Antibody Fv variants against a DUF6318 domain-containing protein

A glutamate on a helix of the target lies close to both an arginine and another glutamate of the starting antibody, placing attraction and repulsion side by side. The target is a DUF6318 domain-containing protein from Actinomycetota, possibly a single domain of it, and the binder is an Fv with heavy and light chains. All structures here are predicted, and the binding outcomes are computed from their interfaces rather than measured.

Target sequence: MTETPWPTAVVSAPPSPSPTPTVTPEEELLAQTPENARGEDFASATQFSRFFFAMYPDLFASDGDTQLFEYLTGENCGFCENAVASVAETRELDAYSVGGDVTFPDVLARGGLQDDGYWYVADRFQAAATETFGPDGELLDAALAYSGEVRFRLEYLDDHWRVDEIDLEFDDA

Starting Fv: VH: QVQLKQSDAELVKPGASVKISCKASGYIFIFESIHWVKQKPEQGLDWIGYIQLMPGVTKYNEKFKDKVTLTADKSSSTASMHLNSLTSEDSAVYFCKRGGLGSGYWGQGTTLTVSS VL: DILMTQSHKFMSTSVGDRVSITCKASQDVSKSLAWYQQKPGRSPKVLIYSASRRHTGVPDRFTGSGSGTDFTLTISNVQSEDLTDYFCQQISNDTITFGVGTKLELK

The predicted pose of the binder on its target:
């Protein structure tokens, strides 16, 4: 007697548990950065600096988080330290800010890798006005829109960008 | 931490001009404004106006608009208030303060005495 | 402009008492109101912001209340160091006005 022309496979076996990749806290943070900002080249440095600077108003939102911002900064960034301190102060007041969205009107930034081993990015920006509120939606403070040039000194270490220093120059009001 | 340090007391004659300064340290000014407040003895506080240190944008209480000019020097993180055509009514303590409501950061005050 | 009125320039009290200082706004300011303490020769010190929130380090005996136009600073168990000046402040449309102040003095 011939067997059935083909095997009856039991293909309903439960899916094997996939190995869960081990993801470090650092890898989870870096996964939040744009993919086009991760290479060691000037185009990626530009995208990284734009992402980083545009993150600033978001730190002050009601659900804002400084973890990624702090991870991406080096020891010598005075602007970065002041930003974190300002967020902490806003949290002490149980306050939050709305607005401040940053845009970059130029297609290309200026700069590159220099002989000192740092990458420099100079870029024009526009930042929207902000308002700061208490938890019941009451106005606590306001700041006007502004524009200018942001200049980054970056290093590429351990396969990611790190902000060493930021300098700001504002347009005349 | 954040500090606002004001210039020293001034004794001036009527008709002169004076500049009172307020140097900020320990913070970034992008979202921050420096407000100016006048306090005469035994009287309340009068809000003069504010300046945003970095872009230099100002807003004035109308009652001080012809008396006061606010300026900012971004390189030194210093706000300045210039008072012109001084009279005895300008004798007061002048304070700078950071932000609008709820901030605990005030300068120490600058006493201006206008004496004939 | 929004006028802030403190109806009493002076209030007498004793150590251990409870006292309430009032502030009225000429227009609705929601909870955009702060209370300040000022000792002679010193800068103002913020006690209360957002009408009822105690600033860091301010003792529990200071309590703010109110919304809209009527606001109260209450000092329970008055201490000798509390016998000084108190004033309110509002912000609206990025402009500021202050009350004229209330001096709390020993009865």
């Amino acid at each position: 007697m011939t067997e059935t022309p083909w095997p009856t496979a039991v293909v309903s076996a439960p899916p094997s548990p996939s190995p869960t990749p081990t993801v470090t806290p650092e890898e989870e943070l870096l996964a939040q950065t744009p993919e086009n900002a991760r290479g060691e080249d000037f185009a990626s440095a530009t995208q990284f600096s734009r992402f980083f600077f545009a993150m600033y108003p978001d730190l002050f939102a009601s659900d804002g988080d400084t973890q990624l911002f702090e991870y991406l900064t080096g020891e010598n960034c005075g602007f970065c330290e002041n930003a974190v301190a300002s967020v902490a102060e806003t949290r002490e007041l149980d306050a939050y800010s709305v607005g401040g969205d940053v845009t970059f009107p130029d297609v290309l930034a200026r700069g590159g890798l220099q002989d000192d081993g740092y990458w420099y990015v100079a870029d024009r920006f526009q930042a929207a006005a902000t308002e700061t509120f208490g938890p019941d939606g009451e106005l606590l403070d306001a700041a006007l829109a502004y524009s200018g040039e942001v200049r980054f000194r970056l290093e590429y270490l351990d396969d990611h960008w790190r902000v060493d220093e930021i300098d700001l120059e504002f347009d005349d009001a | 931490q954040v500090q606002l340090k004001q210039s020293d007391a001034e004794l001036v004659k009527p008709g002169a001009s004076v500049k009172i300064s307020c140097k900020a340290s320990g913070y970034i000014f992008i979202f921050e404004s420096i407000h100016w407040v006048k306090q005469k003895p035994e009287q309340g506080l009068d809000w003069i106006g504010y300046i945003q240190l970095m872009p230099g944008v100002t807003k004035y209480n109308e009652k001080f608009k012809d008396k006061v000019t606010l300026t900012a020097d971004k390189s030194s993180s210093t706000a300045s208030m210039h008072l012109n055509s001084l009279t005895s009514e300008d004798s007061a303590v002048y304070f700078c303060k950071r932000g609008g409501l709820g901030s605990g950061y005030w300068g120490q005050g600058t006493t201006l005495t206008v004496s004939s | 402009d929004i006028l802030m009125t403190q109806s009493h320039k002076f209030m007498s009290t004793s150590v251990g008492d409870r006292v309430s200082i009032t502030c009225k706004a000429s227009q609705d300011v929601s909870k955009s109101l702060a209370w300040y303490q000022q000792k002679p020769g010193r800068s103002p010190k913020v006690l209360i912001y957002s009408a009822s929130r105690r600033h860091t380090g301010v003792p529990d005996r200071f309590t703010g209340s109110g919304s809209g136009t009527d606001f109260t600073l209450t000092i329970s168990n008055v201490q000798s160091e509390d016998l000084t000046d108190y004033f309110c402040q509002q912000i609206s449309n990025d402009t500021i006005t202050f009350g004229v102040g209330t001096k709390l003095e020993l009865k």

Numbering runs sequentially along each chain and follows no antibody scheme. Binder residues are marked heavy or light. Each variant is compared with the parent sequence, the best design up to that point.

For this binder, isoleucine in place of heavy Leu101, lysine in place of light Arg53 and leucine in place of light His55 together hinder predicted binding. In the parent, heavy Leu101 packs against target Leu140 and shares a backbone hydrogen bond with it. Light Arg53 rests on target Pro135 and forms a salt bridge with target Asp94, while light His55 grazes target Leu93. The variant cannot be placed reliably on the target, and the loss cannot be assigned to one substitution.

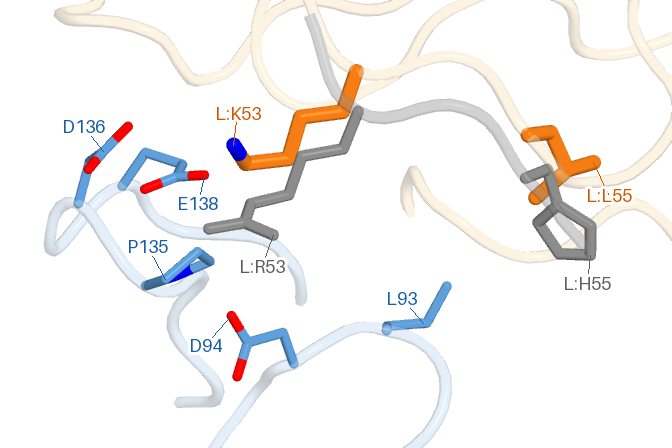
Lysine in place of light Arg53 and leucine in place of light His55 near target Leu93, Asp94 and Pro135, with old side chains gray, new ones orange and target residues blue. Here and below, any dashes link polar atoms that lie close in one sampled model; the text goes by what most predictions agree on, which may be fewer bonds.

The variant with methionine in place of heavy Val57 has a predicted affinity similar to the parent's. The longer side chain keeps valine's contact with target Leu144 and reaches target Ala173, and heavy Lys74 gains a salt bridge with target Asp167. These additions bring no evident benefit, and valine stays.

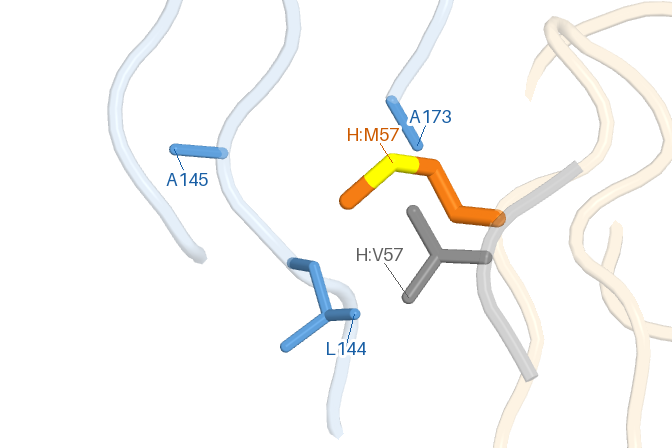
Methionine in place of heavy Val57, with target Leu144, Ala145 and Ala173.

With aspartate in place of heavy Phe29, modelled binding is far better. The phenylalanine in this first heavy-chain loop has no consistent target contact, whereas aspartate packs against target Ser86 and hydrogen-bonds to it. The backbone of heavy Ile30 gains a hydrogen bond to target Tyr56, heavy Tyr50 meets target Leu144, and light Asp94 meets target Ala142. A smaller residue may let the loop settle against the target's helices. This variant becomes the parent.

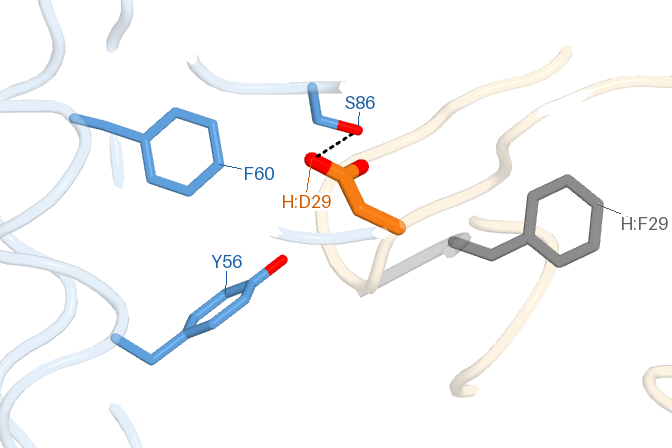
Aspartate in place of heavy Phe29, with target Tyr56, Phe60 and Ser86.

In the variant with phenylalanine in place of light Lys31, the predicted association is far weaker than in the parent. Both side chains lie against target Glu138, but only lysine forms a salt bridge with target Asp136. Light Asp94 also loses target Ala142. An uncharged ring appears to be a poor partner for this acidic loop.

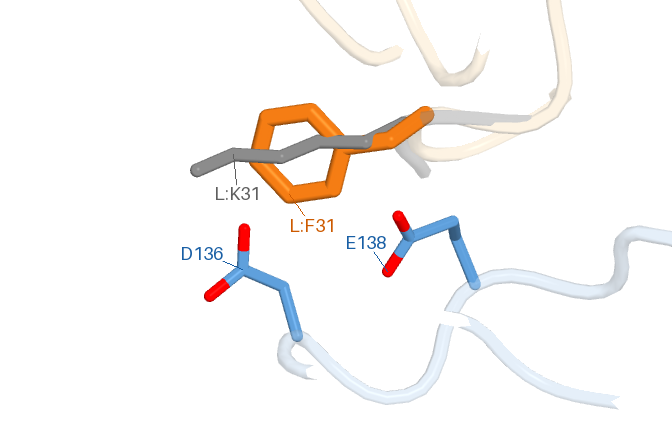
Phenylalanine in place of light Lys31, with target Asp136 and Glu138.

Once glycine is introduced in place of light Ser32, the Fv is expected to bind more weakly. Serine hydrogen-bonds to the backbone of target Leu139, while glycine, lacking a hydroxyl, only brushes that residue and target Glu138. Heavy Tyr27 gains contacts with target Ser86 and Glu89, but heavy Gln52 stops packing on target Leu144 and light Asp94 leaves target Ala142. The missing hydrogen bond is a plausible cause.

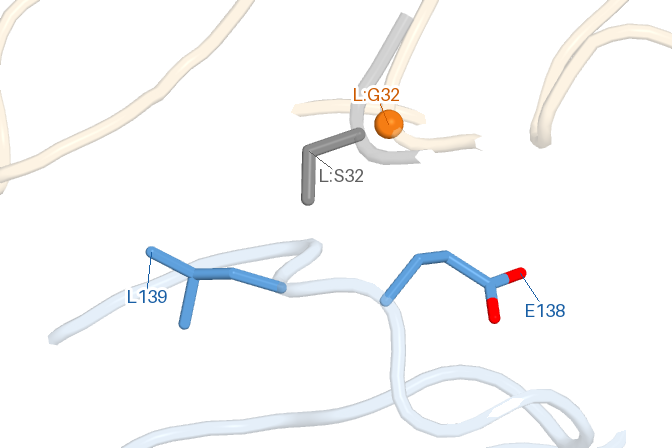
Glycine in place of light Ser32, with target Glu138 and Leu139.

Combining asparagine in place of heavy Gly100, phenylalanine in place of heavy Tyr105 and tryptophan in place of light Ser32 greatly hinders predicted binding. In the parent, heavy Gly100 bonds through its backbone to target Asp141, light Ser32 bonds to target Leu139, and heavy Tyr105 just reaches target Glu89. No dependable arrangement emerges for the variant. Enlarging two small interface residues may cause crowding, although the individual effects are unresolved.

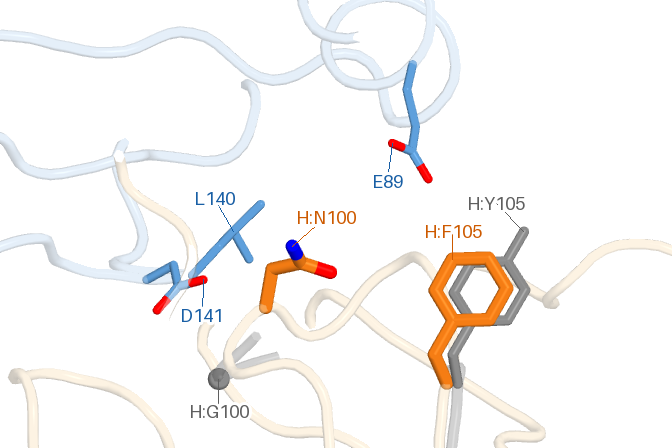
Asparagine in place of heavy Gly100 and phenylalanine in place of heavy Tyr105, laid onto the parent's pose near target Glu89, Leu140 and Asp141.

The variant with proline in place of heavy Asp29 has a higher predicted affinity than the parent. Proline gives up the hydrogen bond to target Ser86 but still packs there, and it adds target Phe60. Heavy Phe31 loses target Ala143, and heavy Tyr50 and Gln52 stop packing on target Leu144. A compact, nonpolar ring may suit the aromatic neighbor, and the hydrogen bond is evidently dispensable here. Proline is carried forward.

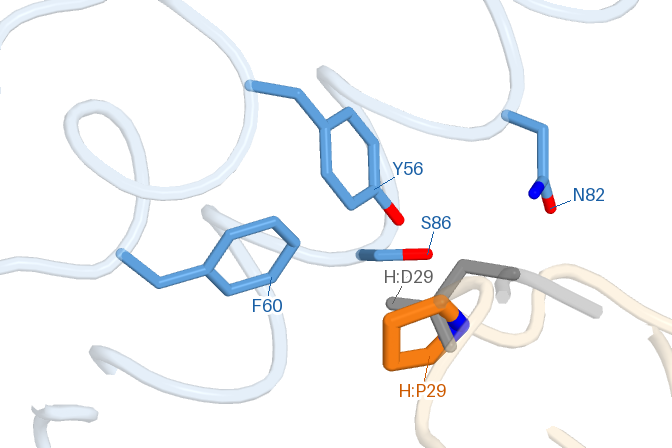
Proline in place of heavy Asp29, with target Tyr56, Phe60, Asn82 and Ser86.

With lysine in place of heavy Phe31, modelled binding is worse. Phenylalanine covers target Tyr56, Phe60 and Thr130, of which lysine retains only Phe60. Heavy Ile28, Pro29 and Ile30 each lose a contact too. New packing by heavy Tyr50, light Lys31 and light Tyr49 does not compensate. Alongside heavy Pro29, the aromatic ring seems to support the fit of the whole loop.

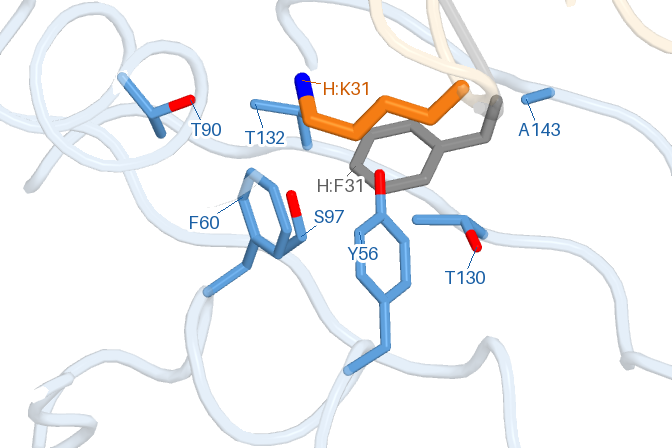
Lysine in place of heavy Phe31, with target residues including Tyr56, Phe60 and Thr130.

In the variant with valine in place of heavy Glu32, the computed association is weaker than in the parent. Neither residue touches the target consistently, so removing the charge seen near target Glu89 in the starting design brings no net gain. Heavy Pro29 loses target Phe60, while heavy Gln52 and light Tyr49 gain packing. The contacts offer no clear explanation.

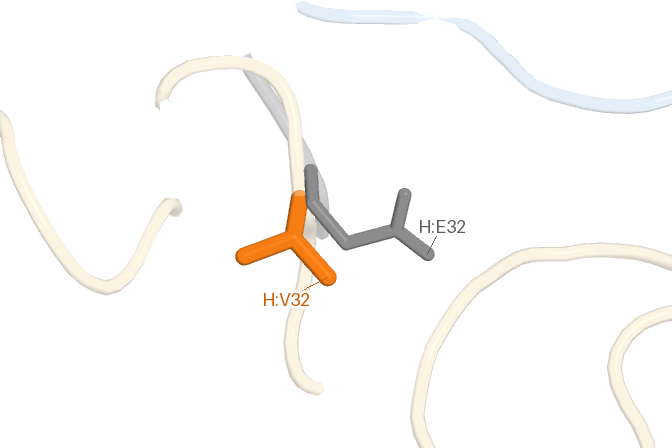
Valine in place of heavy Glu32, with no target residue close enough to be drawn.

Once leucine is introduced in place of light Ile91, the Fv becomes a weaker predicted binder. Both isomers pack on target Leu139 and Leu140, and leucine also reaches target Asp141. The extra contact does not account for the decline, though isoleucine's branching may fit this hydrophobic spot better.

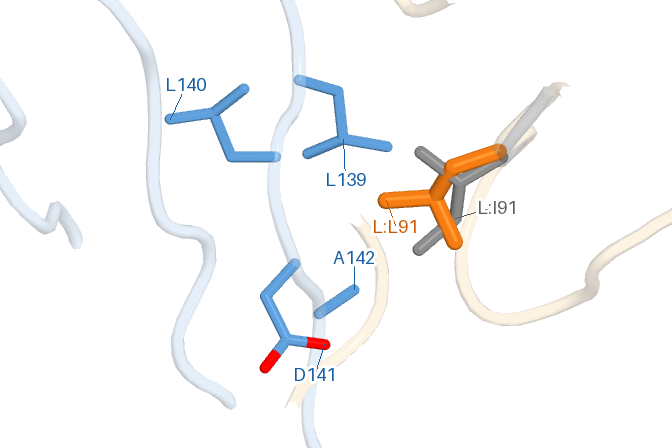
Leucine in place of light Ile91, with target Leu139, Leu140, Asp141 and Ala142.

For this binder, phenylalanine in place of light Ser32 strongly hinders predicted binding. The hydroxyl that bonds to the backbone of target Leu139 is gone, and the modelled complex has no trustworthy orientation. A ring is probably too bulky so near the target's main chain, which also fits the earlier tryptophan-containing variant.

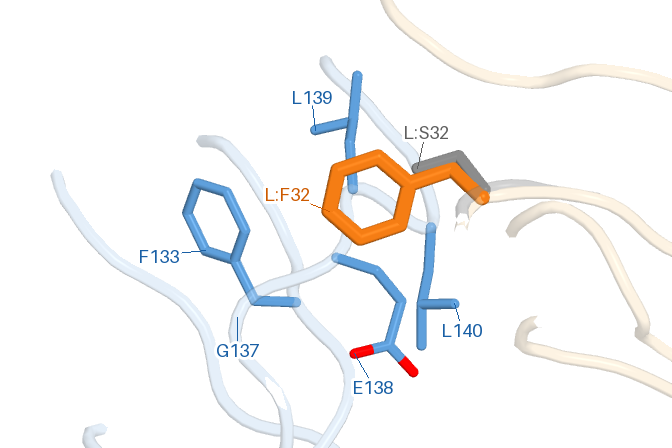
Phenylalanine in place of light Ser32, laid onto the parent's pose near target Gly137, Glu138, Leu139 and Leu140.

The variant with serine in place of light Arg53 has a lower predicted affinity than the parent. Here arginine packs on target Pro135 and pairs with target Asp136, whereas serine makes no lasting contact. Length and positive charge both appear useful along this acidic edge.

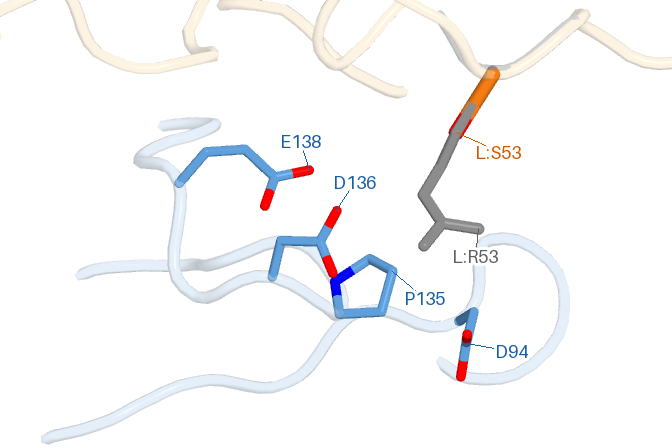
Serine in place of light Arg53, with target Asp94, Pro135, Asp136 and Glu138.

With glycine in place of light Ser32, now in the parent carrying heavy Pro29, modelled binding is far worse. The hydrogen bond to target Leu139 again gives way to glancing contact. Light Tyr49 also loses its bond to the backbone of target Leu93, although light Lys31 gains packing on target Asp136. Declines with both smaller and larger residues suggest that serine's size and hydroxyl matter together.

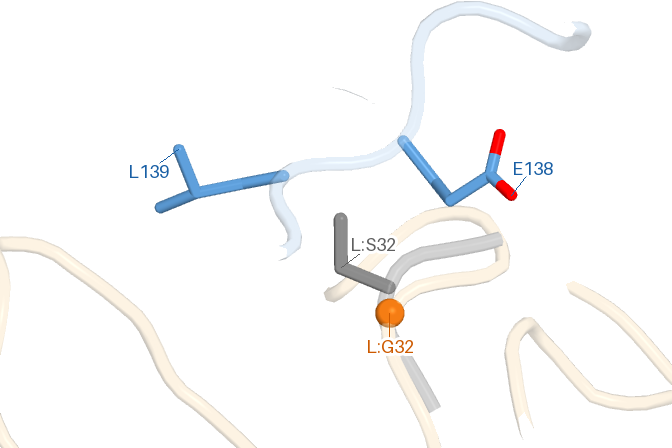
Glycine in place of light Ser32 in the parent carrying heavy Pro29, with target Glu138 and Leu139.

In the variant with aspartate in place of heavy Pro29, lysine in place of heavy Phe31 and threonine in place of light Ser92, the predicted association is stronger than in the parent. Aspartate leaves target Phe60, keeps Ser86, and both packs on and hydrogen-bonds to Tyr56. Lysine lies against target Tyr56 and Phe60 without reaching Thr130, and threonine, like serine, only skims target Leu139. Heavy Ile30 loses target Phe53 and Tyr56, while heavy Tyr50, light Lys31 and light Tyr49 gain packing. Heavy Asp29 and heavy Lys31 each fare worse than this parent when present singly, so they may complement each other, but threonine's share is unknown. All three substitutions are kept.

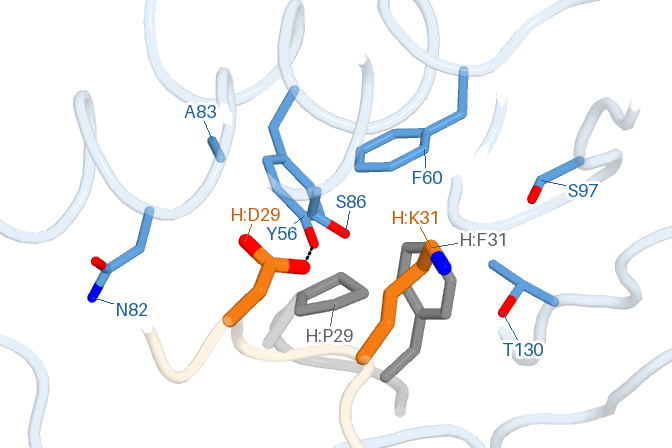
Aspartate in place of heavy Pro29 and lysine in place of heavy Phe31, with target residues including Tyr56, Phe60 and Ser86.

This variant is the best overall, with a confidently modelled interface and far better predicted binding than the starting Fv. It differs from the start by heavy Asp29, heavy Lys31 and light Thr92.

Final Fv: VH: QVQLKQSDAELVKPGASVKISCKASGYIDIKESIHWVKQKPEQGLDWIGYIQLMPGVTKYNEKFKDKVTLTADKSSSTASMHLNSLTSEDSAVYFCKRGGLGSGYWGQGTTLTVSS VL: DILMTQSHKFMSTSVGDRVSITCKASQDVSKSLAWYQQKPGRSPKVLIYSASRRHTGVPDRFTGSGSGTDFTLTISNVQSEDLTDYFCQQITNDTITFGVGTKLELK

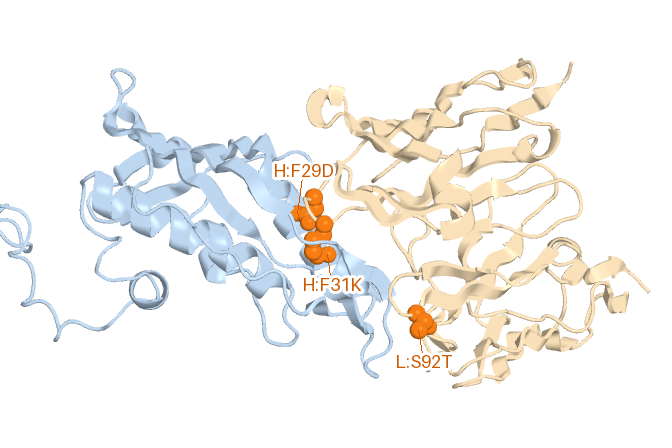
The final complex, with the target pale blue, the binder pale orange and side chains that differ from the start as orange spheres.

On the target's helices, the predictions favor a compact residue at heavy position 29 against target Ser86. Proline does well with heavy Phe31, and aspartate does better with heavy Lys31 and light Thr92. The best design also retains heavy Ile30 on target Phe79, Tyr146 and Leu168, and heavy Arg98 paired with target Glu89, although neither is varied.

Along the target stretch from Pro135 to Asp141, the predictions favor long, basic side chains at light positions 31 and 53, a small hydroxyl at light 32, and isoleucine at light 91. Heavy Gly100 and Leu101 supply backbone hydrogen bonds there but are changed only in combinations. The predictions argue against phenylalanine at heavy 29 or light 31, glycine or an aromatic ring at light 32, serine at light 53, valine at heavy 32, and lysine at heavy 31 alone beside heavy Pro29.